# A nanobody against bacterial ribosomal protein bL21

The starting design is a nanobody that lays all three CDR loops, and some framework, against the strands and loops of bL21, a protein of the bacterial large ribosomal subunit.

Target: MYAVFQVSGFQFNAEEGEVLRIPLQKVDKGSKLDFDEVLLLKDDDTTLIGNPLVDGAKIEAEVLEHGKDGKITIYKYKRRTKYRLTQGHRQDFSEIKINKIIAPEK

Starting design: QWQLVESGGGLVQAGGSLRLSCTASGFTDIILMEGWYRQTAGNEREWVAFILQIGLLVYADSVKGRFTISRDNAKNTVYLQMNSLKPEDTAVYYCAALLSRELRPFHWGQGTPVTVSS

Here is the predicted structure of the unmutated complex.
Amino acid sequence: MYAVFQVSGFQFNAEEGEVLRIPLQKVDKGSKLDFDEVLLLKDDDTTLIGNPLVDGAKIEAEVLEHGKDGKITIYKYKRRTKYRLTQGHRQDFSEIKINKIIAPEK
Amino acid sequence: QWQLVESGGGLVQAGGSLRLSCTASGFTDIILMEGWYRQTAGNEREWVAFILQIGLLVYADSVKGRFTISRDNAKNTVYLQMNSLKPEDTAVYYCAALLSRELRPFHWGQGTPVTVSS
């Protein structure tokens, strides 16, 4: 199962157990975070497309650490650009562990 | 400001092919996902295929292996190549785009009708 979600205006792909760098979250190390801006949720049997969001979907994560001036991989899709927009840019970041992806009930 | 204009619909015999185009005008820097829905009379729109900002492609089970979504950034256009068409594919096809600036429902095109005759 994976989900695509939005944080701080950027789109990220998440699987349970994955560690991601996202823009700095203003919480203490060890804090639990919930992300409910889920755009798509997919498993072997189902695909749920948000309009705009997949209602009832949630990602539970935990902040492992914060860092300064580190690379964050972001995806930029502009209809007029000719190149792939996987960019590393440097900013303060939070490393989070994806603990659970919760699908909506029924 | 935003306009999505579909083209490429029409009448085709079963087993035939069509390519739908969706051209956007106006500007936004970020599209979260863009793709196609279709609608038959008296039913809700159902999703068909999408391309996400991260480059992920998703297809409805009913069209996997027959339809291909693609993007031409130079032409500001998203395509739906529809092969091996069946009468069940008869619908009005809508281009849809979700923008990151506001978490609002999809922006929709006006629709392009596709009729697949047996």

Numbering is sequential along each chain, not by an antibody scheme, and residues belong to the binder unless marked as the target's. CDR2 rests on target Val4, Gln11 and Leu40, CDR1 reaches from target Leu39 to Arg79, and CDR3 covers target Asn51 to Leu53.

All structures here are modeled, and the effects on binding are estimates that no experiment has tested. Each trial mutates the reference, the best design so far.

## The CDR3 edge and CDR1

Trial 1 makes p.Arg104Leu/p.Pro105Ile in two CDR3 residues that graze target Pro52. Predicted affinity decreases. The replacements remain peripheral, but the pose shifts and Phe106 loses its backbone hydrogen bond to target Asn51, perhaps because the loop changes shape.

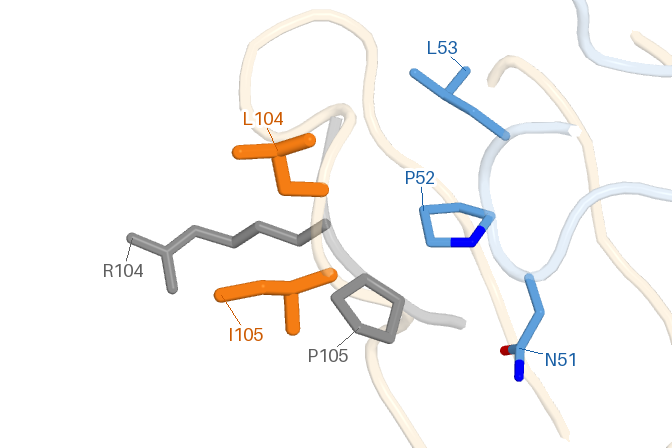
p.Arg104Leu/p.Pro105Ile near target Asn51, Pro52 and Leu53, with old side chains gray, new ones orange and target residues blue. Dashes in these pictures mark polar contacts in a single prediction; the text counts only contacts that most of the models share.

In trial 2, p.Glu34Met/p.Phe106Gln replaces a glutamate salt-bridged to target Arg79 and a ring lying against target Asn51. The variant ranks far lower. It cannot be placed reliably, and either loss could be responsible.

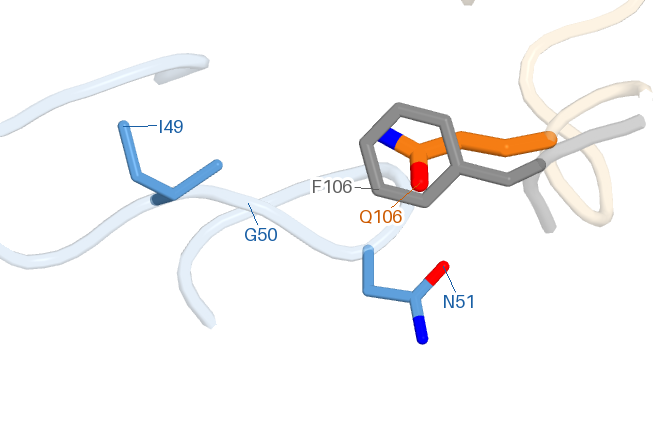
p.Phe106Gln near target Ile49, Gly50 and Asn51.

## CDR2 and the hydrophobic strands

Trial 3, p.Asp29Gly/p.Leu52Ile, alters an aspartate brushing target Tyr77 and Lys78 and a leucine resting on target Val4 and Leu40. This is a poorer predicted binder, with no dependable pose to explain why.

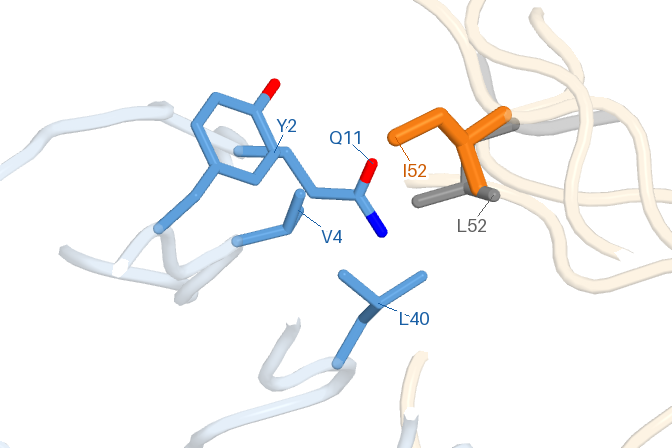
p.Leu52Ile near target Val4 and Leu40.

Trial 4, p.Leu52Phe/p.Leu56Asp, changes that same leucine and another that touches target Tyr2. Predicted affinity increases, making this the reference. Phe52 spans target Val4, Leu39 and Leu40, Asp56 hydrogen-bonds to target Tyr2 and Asn13, and Phe27 gains a backbone bond to target Arg79. The broad ring may cover the hydrophobic patch better, though this trial cannot separate the mutations.

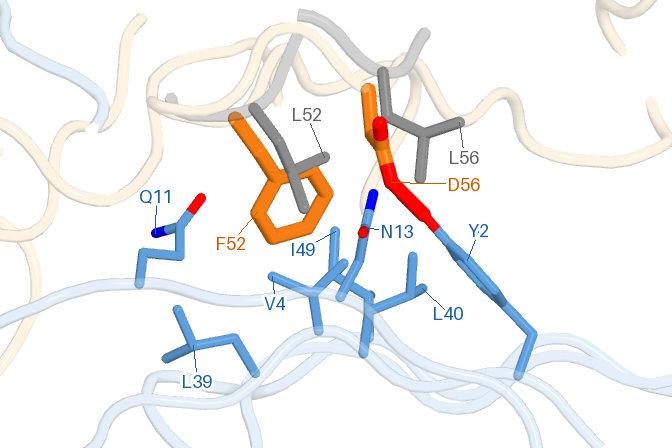
p.Leu52Phe/p.Leu56Asp near target Tyr2, Val4, Asn13, Leu39 and Leu40.

## Contacts around target Gln6 and Asn51

Trial 5, p.Phe27Ser/p.Phe106Ser, removes the rings from Phe27, whose backbone bonds to target Arg79, and Phe106, which lies on target Asn51. Predicted affinity is far lower, and the pose is uncertain. Either ring might support the interface or its own loop.

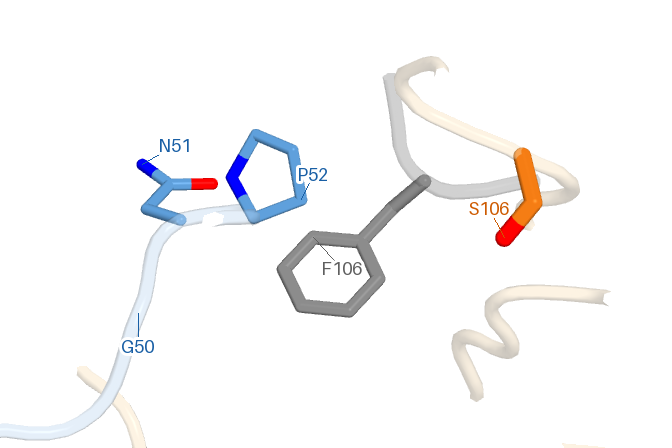
p.Phe106Ser laid onto the earlier pose, near target Gly50, Asn51 and Pro52.

Trial 6 is p.Leu32Ser/p.Pro105His. Leu32 contacts target Gln6 and Leu39 and bonds through its backbone to target Gln11, while Pro105 skims target Pro52. The variant ranks higher and becomes the reference. Ser32 keeps the backbone bond and adds hydrogen bonds to both glutamines, whereas His105 stays marginal. A hydroxyl plausibly suits these amides, but new contacts also form elsewhere, including a bond from Tyr37 to target Asn51.

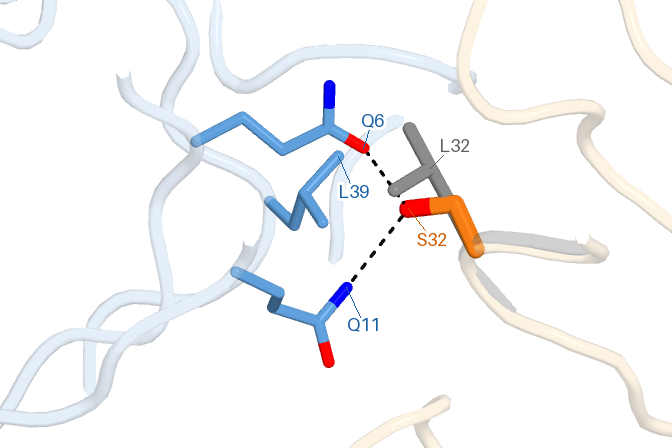
p.Leu32Ser near target Gln6, Gln11 and Leu39.

In trial 7, p.Phe106Tyr adds a hydroxyl to the ring over target Asn51 and Pro52. Predicted affinity is essentially unchanged, so Phe106 stays. Tyrosine preserves the packing and bonds to the backbone of target Gly50, a gain possibly offset by losses such as the Tyr37 bond.

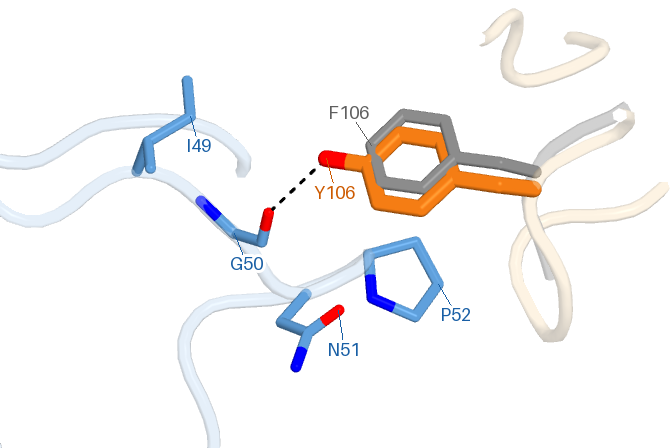
p.Phe106Tyr near target Gly50, Asn51 and Pro52.

Trial 8, p.Leu103Gly, deletes a side chain nestled against target Gln6, Glu37 and Leu53. Predicted affinity decreases. Glycine only grazes target Pro52 and Leu53, suggesting that leucine's bulk is useful here.

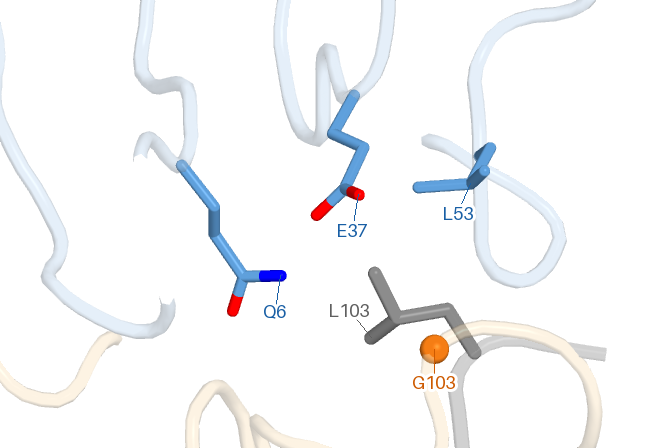
p.Leu103Gly near target Gln6, Glu37 and Leu53.

## The flanks of the interface

Trial 9, p.Asp56Leu, restores leucine where aspartate bonds to target Tyr2 and Asn13. It ranks about the same, and Asp56 is kept. Leu56 leans on target Tyr2, so packing apparently substitutes for hydrogen bonding. This points to Phe52 as the likelier source of the gain in trial 4.

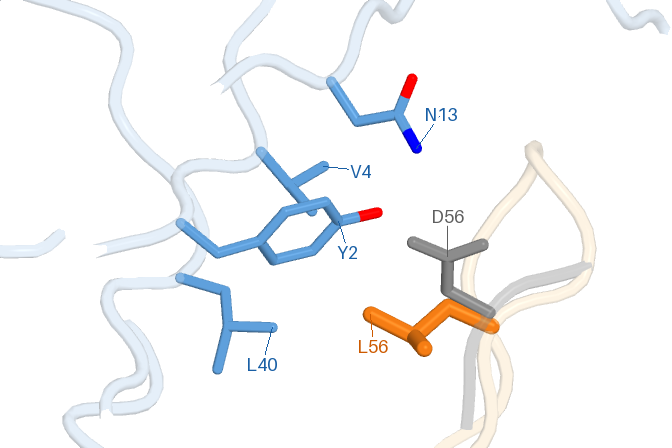
p.Asp56Leu near target Tyr2 and Asn13.

Trial 10, p.Ile31Glu/p.Leu103Phe, changes an isoleucine in faint contact with target Tyr77 and the leucine on target Gln6, Glu37 and Leu53. The result is a far poorer predicted binder. Neither new residue holds a consistent contact. The ring may fit badly, or the added charge may disturb CDR1.

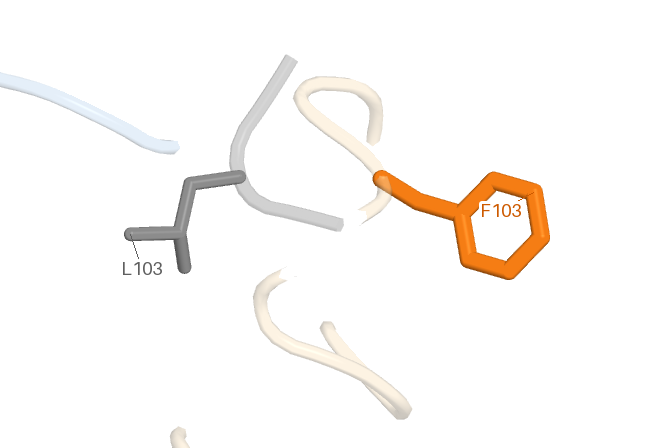
p.Leu103Phe, with the old binder laid onto the new pose.

## Target Gln11 and the neighboring nonpolar surface

Trial 11 is p.Gln53Leu/p.Ile54Thr. Both original residues make backbone bonds to target Gln11. Gln53 also bonds to the backbone of target Tyr75, and Ile54's contacts include target Val4, Phe12 and Asn13. Predicted affinity is lower. The bonds to target Gln11 survive, but Leu53 lacks the bond to target Tyr75 and Thr54 misses target Val4, either of which could explain the decline.

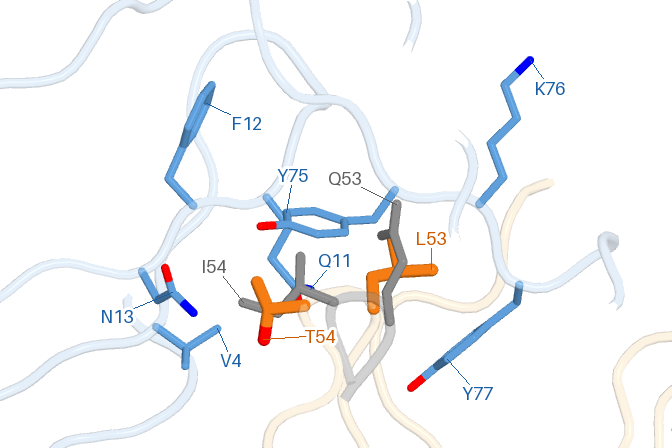
p.Gln53Leu/p.Ile54Thr near target Val4, Gln11 and Tyr75.

In trial 12, p.Phe52Gln puts an amide in place of the ring covering target Val4, Leu39, Leu40 and Ile49. Predicted affinity decreases sharply, and no reliable pose emerges. Burying a polar group among these side chains probably costs hydration without supplying bonding partners.

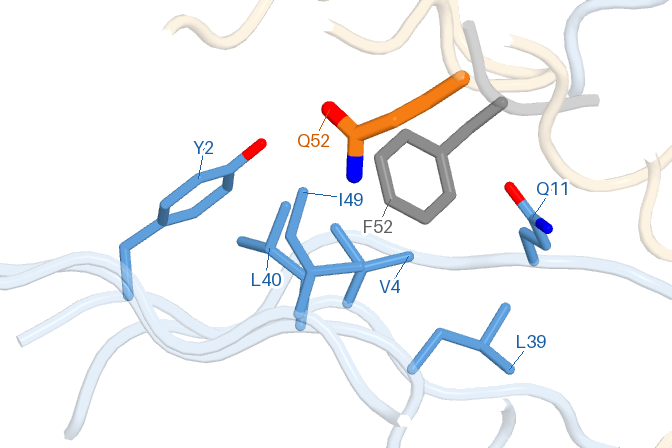
p.Phe52Gln near target Val4, Leu39, Leu40 and Ile49.

Trial 13, p.Leu98Ala, shortens a CDR3 side chain touching target Pro52. This is a better predicted binder and the new reference. Alanine still reaches the proline, while Met33 gains target Leu39 and Ile49, and Leu103 trades target Gln6 for Leu39. Less bulk may let these neighbors settle onto the hydrophobic surface.

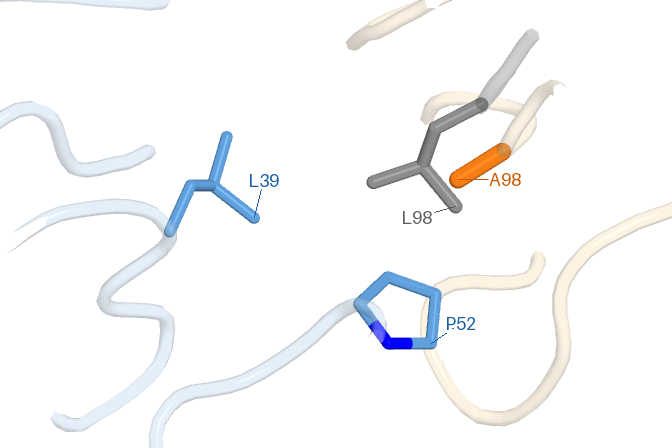
p.Leu98Ala near target Leu39 and Pro52.

Trial 14, p.Ser32Lys/p.Ile54Met, lengthens the serine bonded to target Gln11 and the isoleucine against target Gln11, Phe12 and Asn13. The variant ranks far lower. Lys32 bonds to target Gln6 and the Gly9 backbone but gives up the side-chain bond to target Gln11, while Met54 exchanges target Phe12 and Asn13 for Tyr75. Close fit may matter more here than added hydrogen bonds.

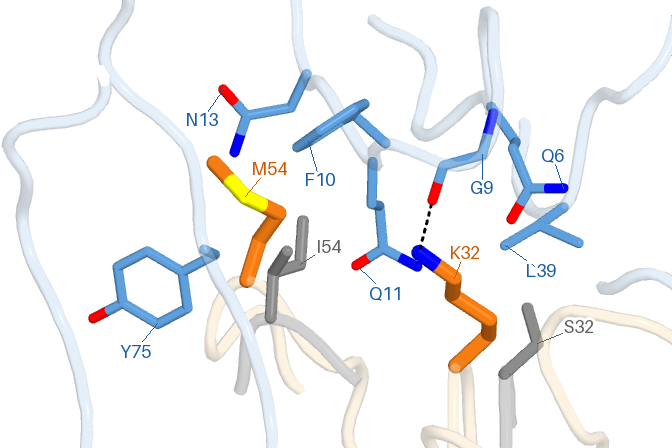
p.Ser32Lys/p.Ile54Met near target Gln6, Gly9, Gln11 and Tyr75.

## From target Pro52 to Leu39

In trial 15, p.Arg104Lys conserves the charge of a residue skimming target Asn51 and Pro52. Predicted affinity holds steady, and Arg104 remains. Lysine makes the same glancing contacts, consistent with a peripheral position.

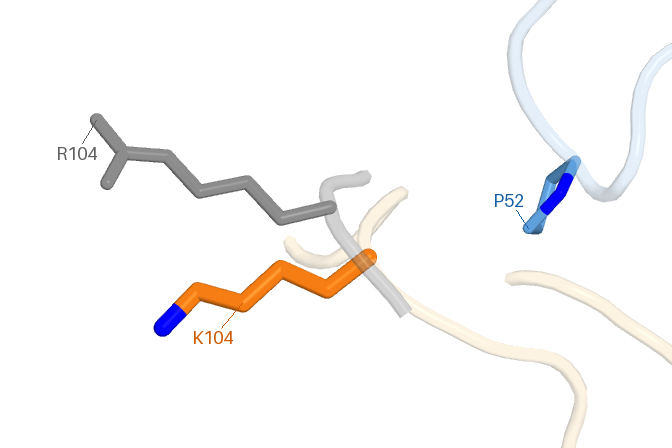
p.Arg104Lys near target Pro52.

Trial 16, p.Met33Gly/p.Phe52Val, shrinks two side chains that share target Leu39 and Ile49. Predicted affinity is far lower. Gly33 has no lasting contact, and Val52 reaches only target Val4 and Gln11, probably leaving the hydrophobic patch poorly covered.

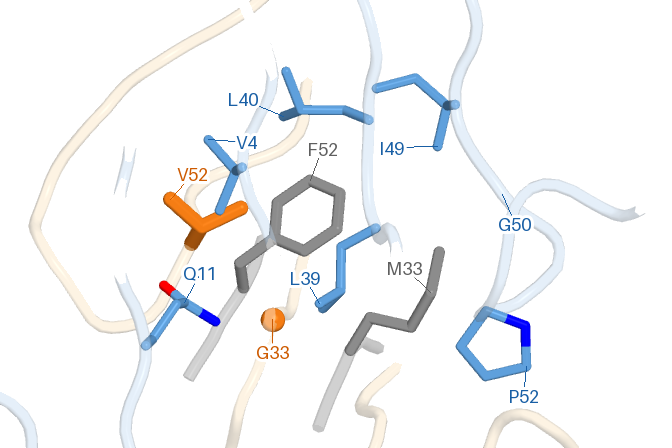
p.Met33Gly/p.Phe52Val near target Val4, Leu39, Leu40 and Ile49.

Trial 17, p.Ser32Leu/p.Phe52Leu, returns the serine at target Gln11 and the ring on that patch to their starting identities. It ranks far lower. The pose shifts, Leu32 packs against target Gln11 without a side-chain bond, and Leu52 misses target Leu39 and Ile49. This supports the value of the Ser32 and Phe52 pair without apportioning it.

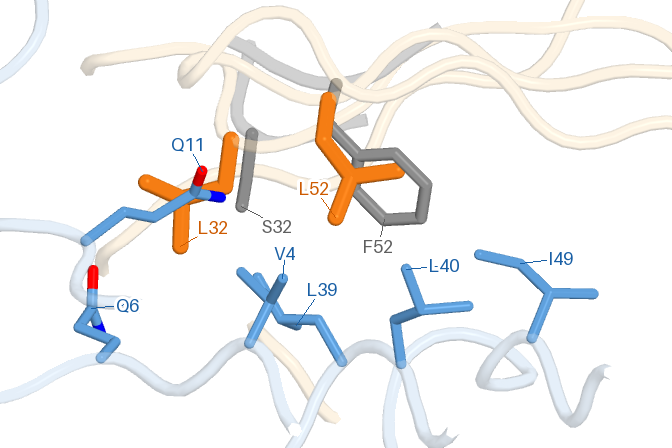
p.Ser32Leu/p.Phe52Leu near target Gln11, Leu39 and Ile49.

Trial 18, p.Phe50Ile/p.Leu103Ser, replaces a ring on target Ile49 and the leucine on target Glu37, Leu39 and Leu53. Predicted affinity decreases. Ile50 retains its contact, but Ser103 hardly reaches the target and Ser32 loses its side-chain bond to target Gln11. As in trial 8, lost bulk at 103 is a plausible cause.

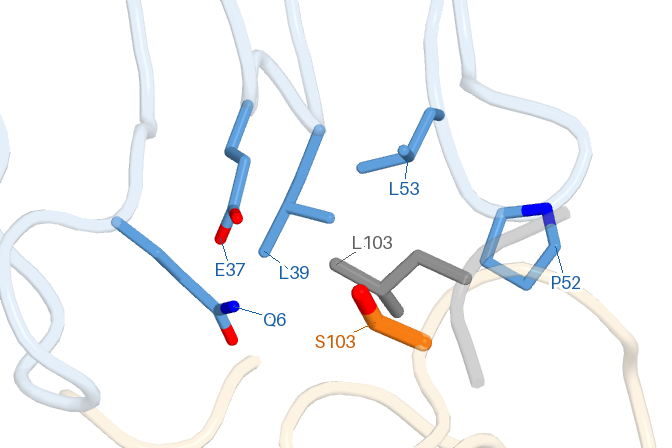
p.Leu103Ser near target Glu37, Leu39 and Leu53.

## The whole interface

The best design comes from trial 13 and carries p.Leu32Ser/p.Leu52Phe/p.Leu56Asp/p.Leu98Ala/p.Pro105His. It is a far better predicted binder than the start, with a confidently modeled interface.

Final design: QWQLVESGGGLVQAGGSLRLSCTASGFTDIISMEGWYRQTAGNEREWVAFIFQIGDLVYADSVKGRFTISRDNAKNTVYLQMNSLKPEDTAVYYCAAALSRELRHFHWGQGTPVTVSS

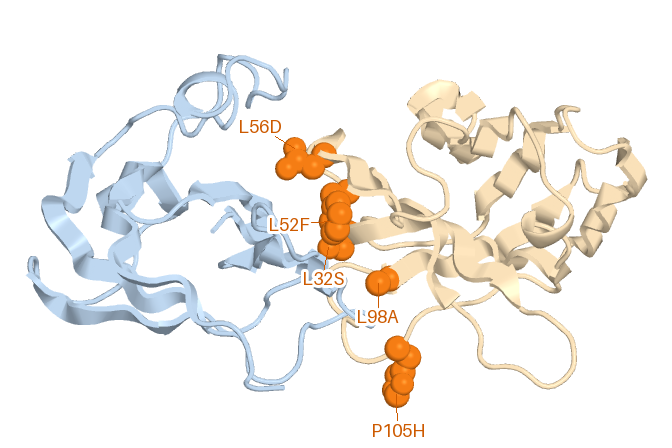
The final complex, with the target pale blue, the binder pale orange and mutated side chains as orange spheres.

The predictions favor hydrophobic cover for target Val4, Leu39, Leu40 and Ile49, centered on Phe52 and flanked by Met33. At target Gln11 they favor a small hydrogen-bonding residue at 32, together with Gln53 and Ile54. CDR3 does best with alanine at 98, leucine at 103 and an aromatic ring at 106. Position 56 accepts aspartate or leucine, and 104 arginine or lysine.

The clearest choices to avoid are glutamine at 52 and glycine at 103. Paired mutations also caution against aliphatic residues at 52, long side chains at 32 and losing the ring at 106.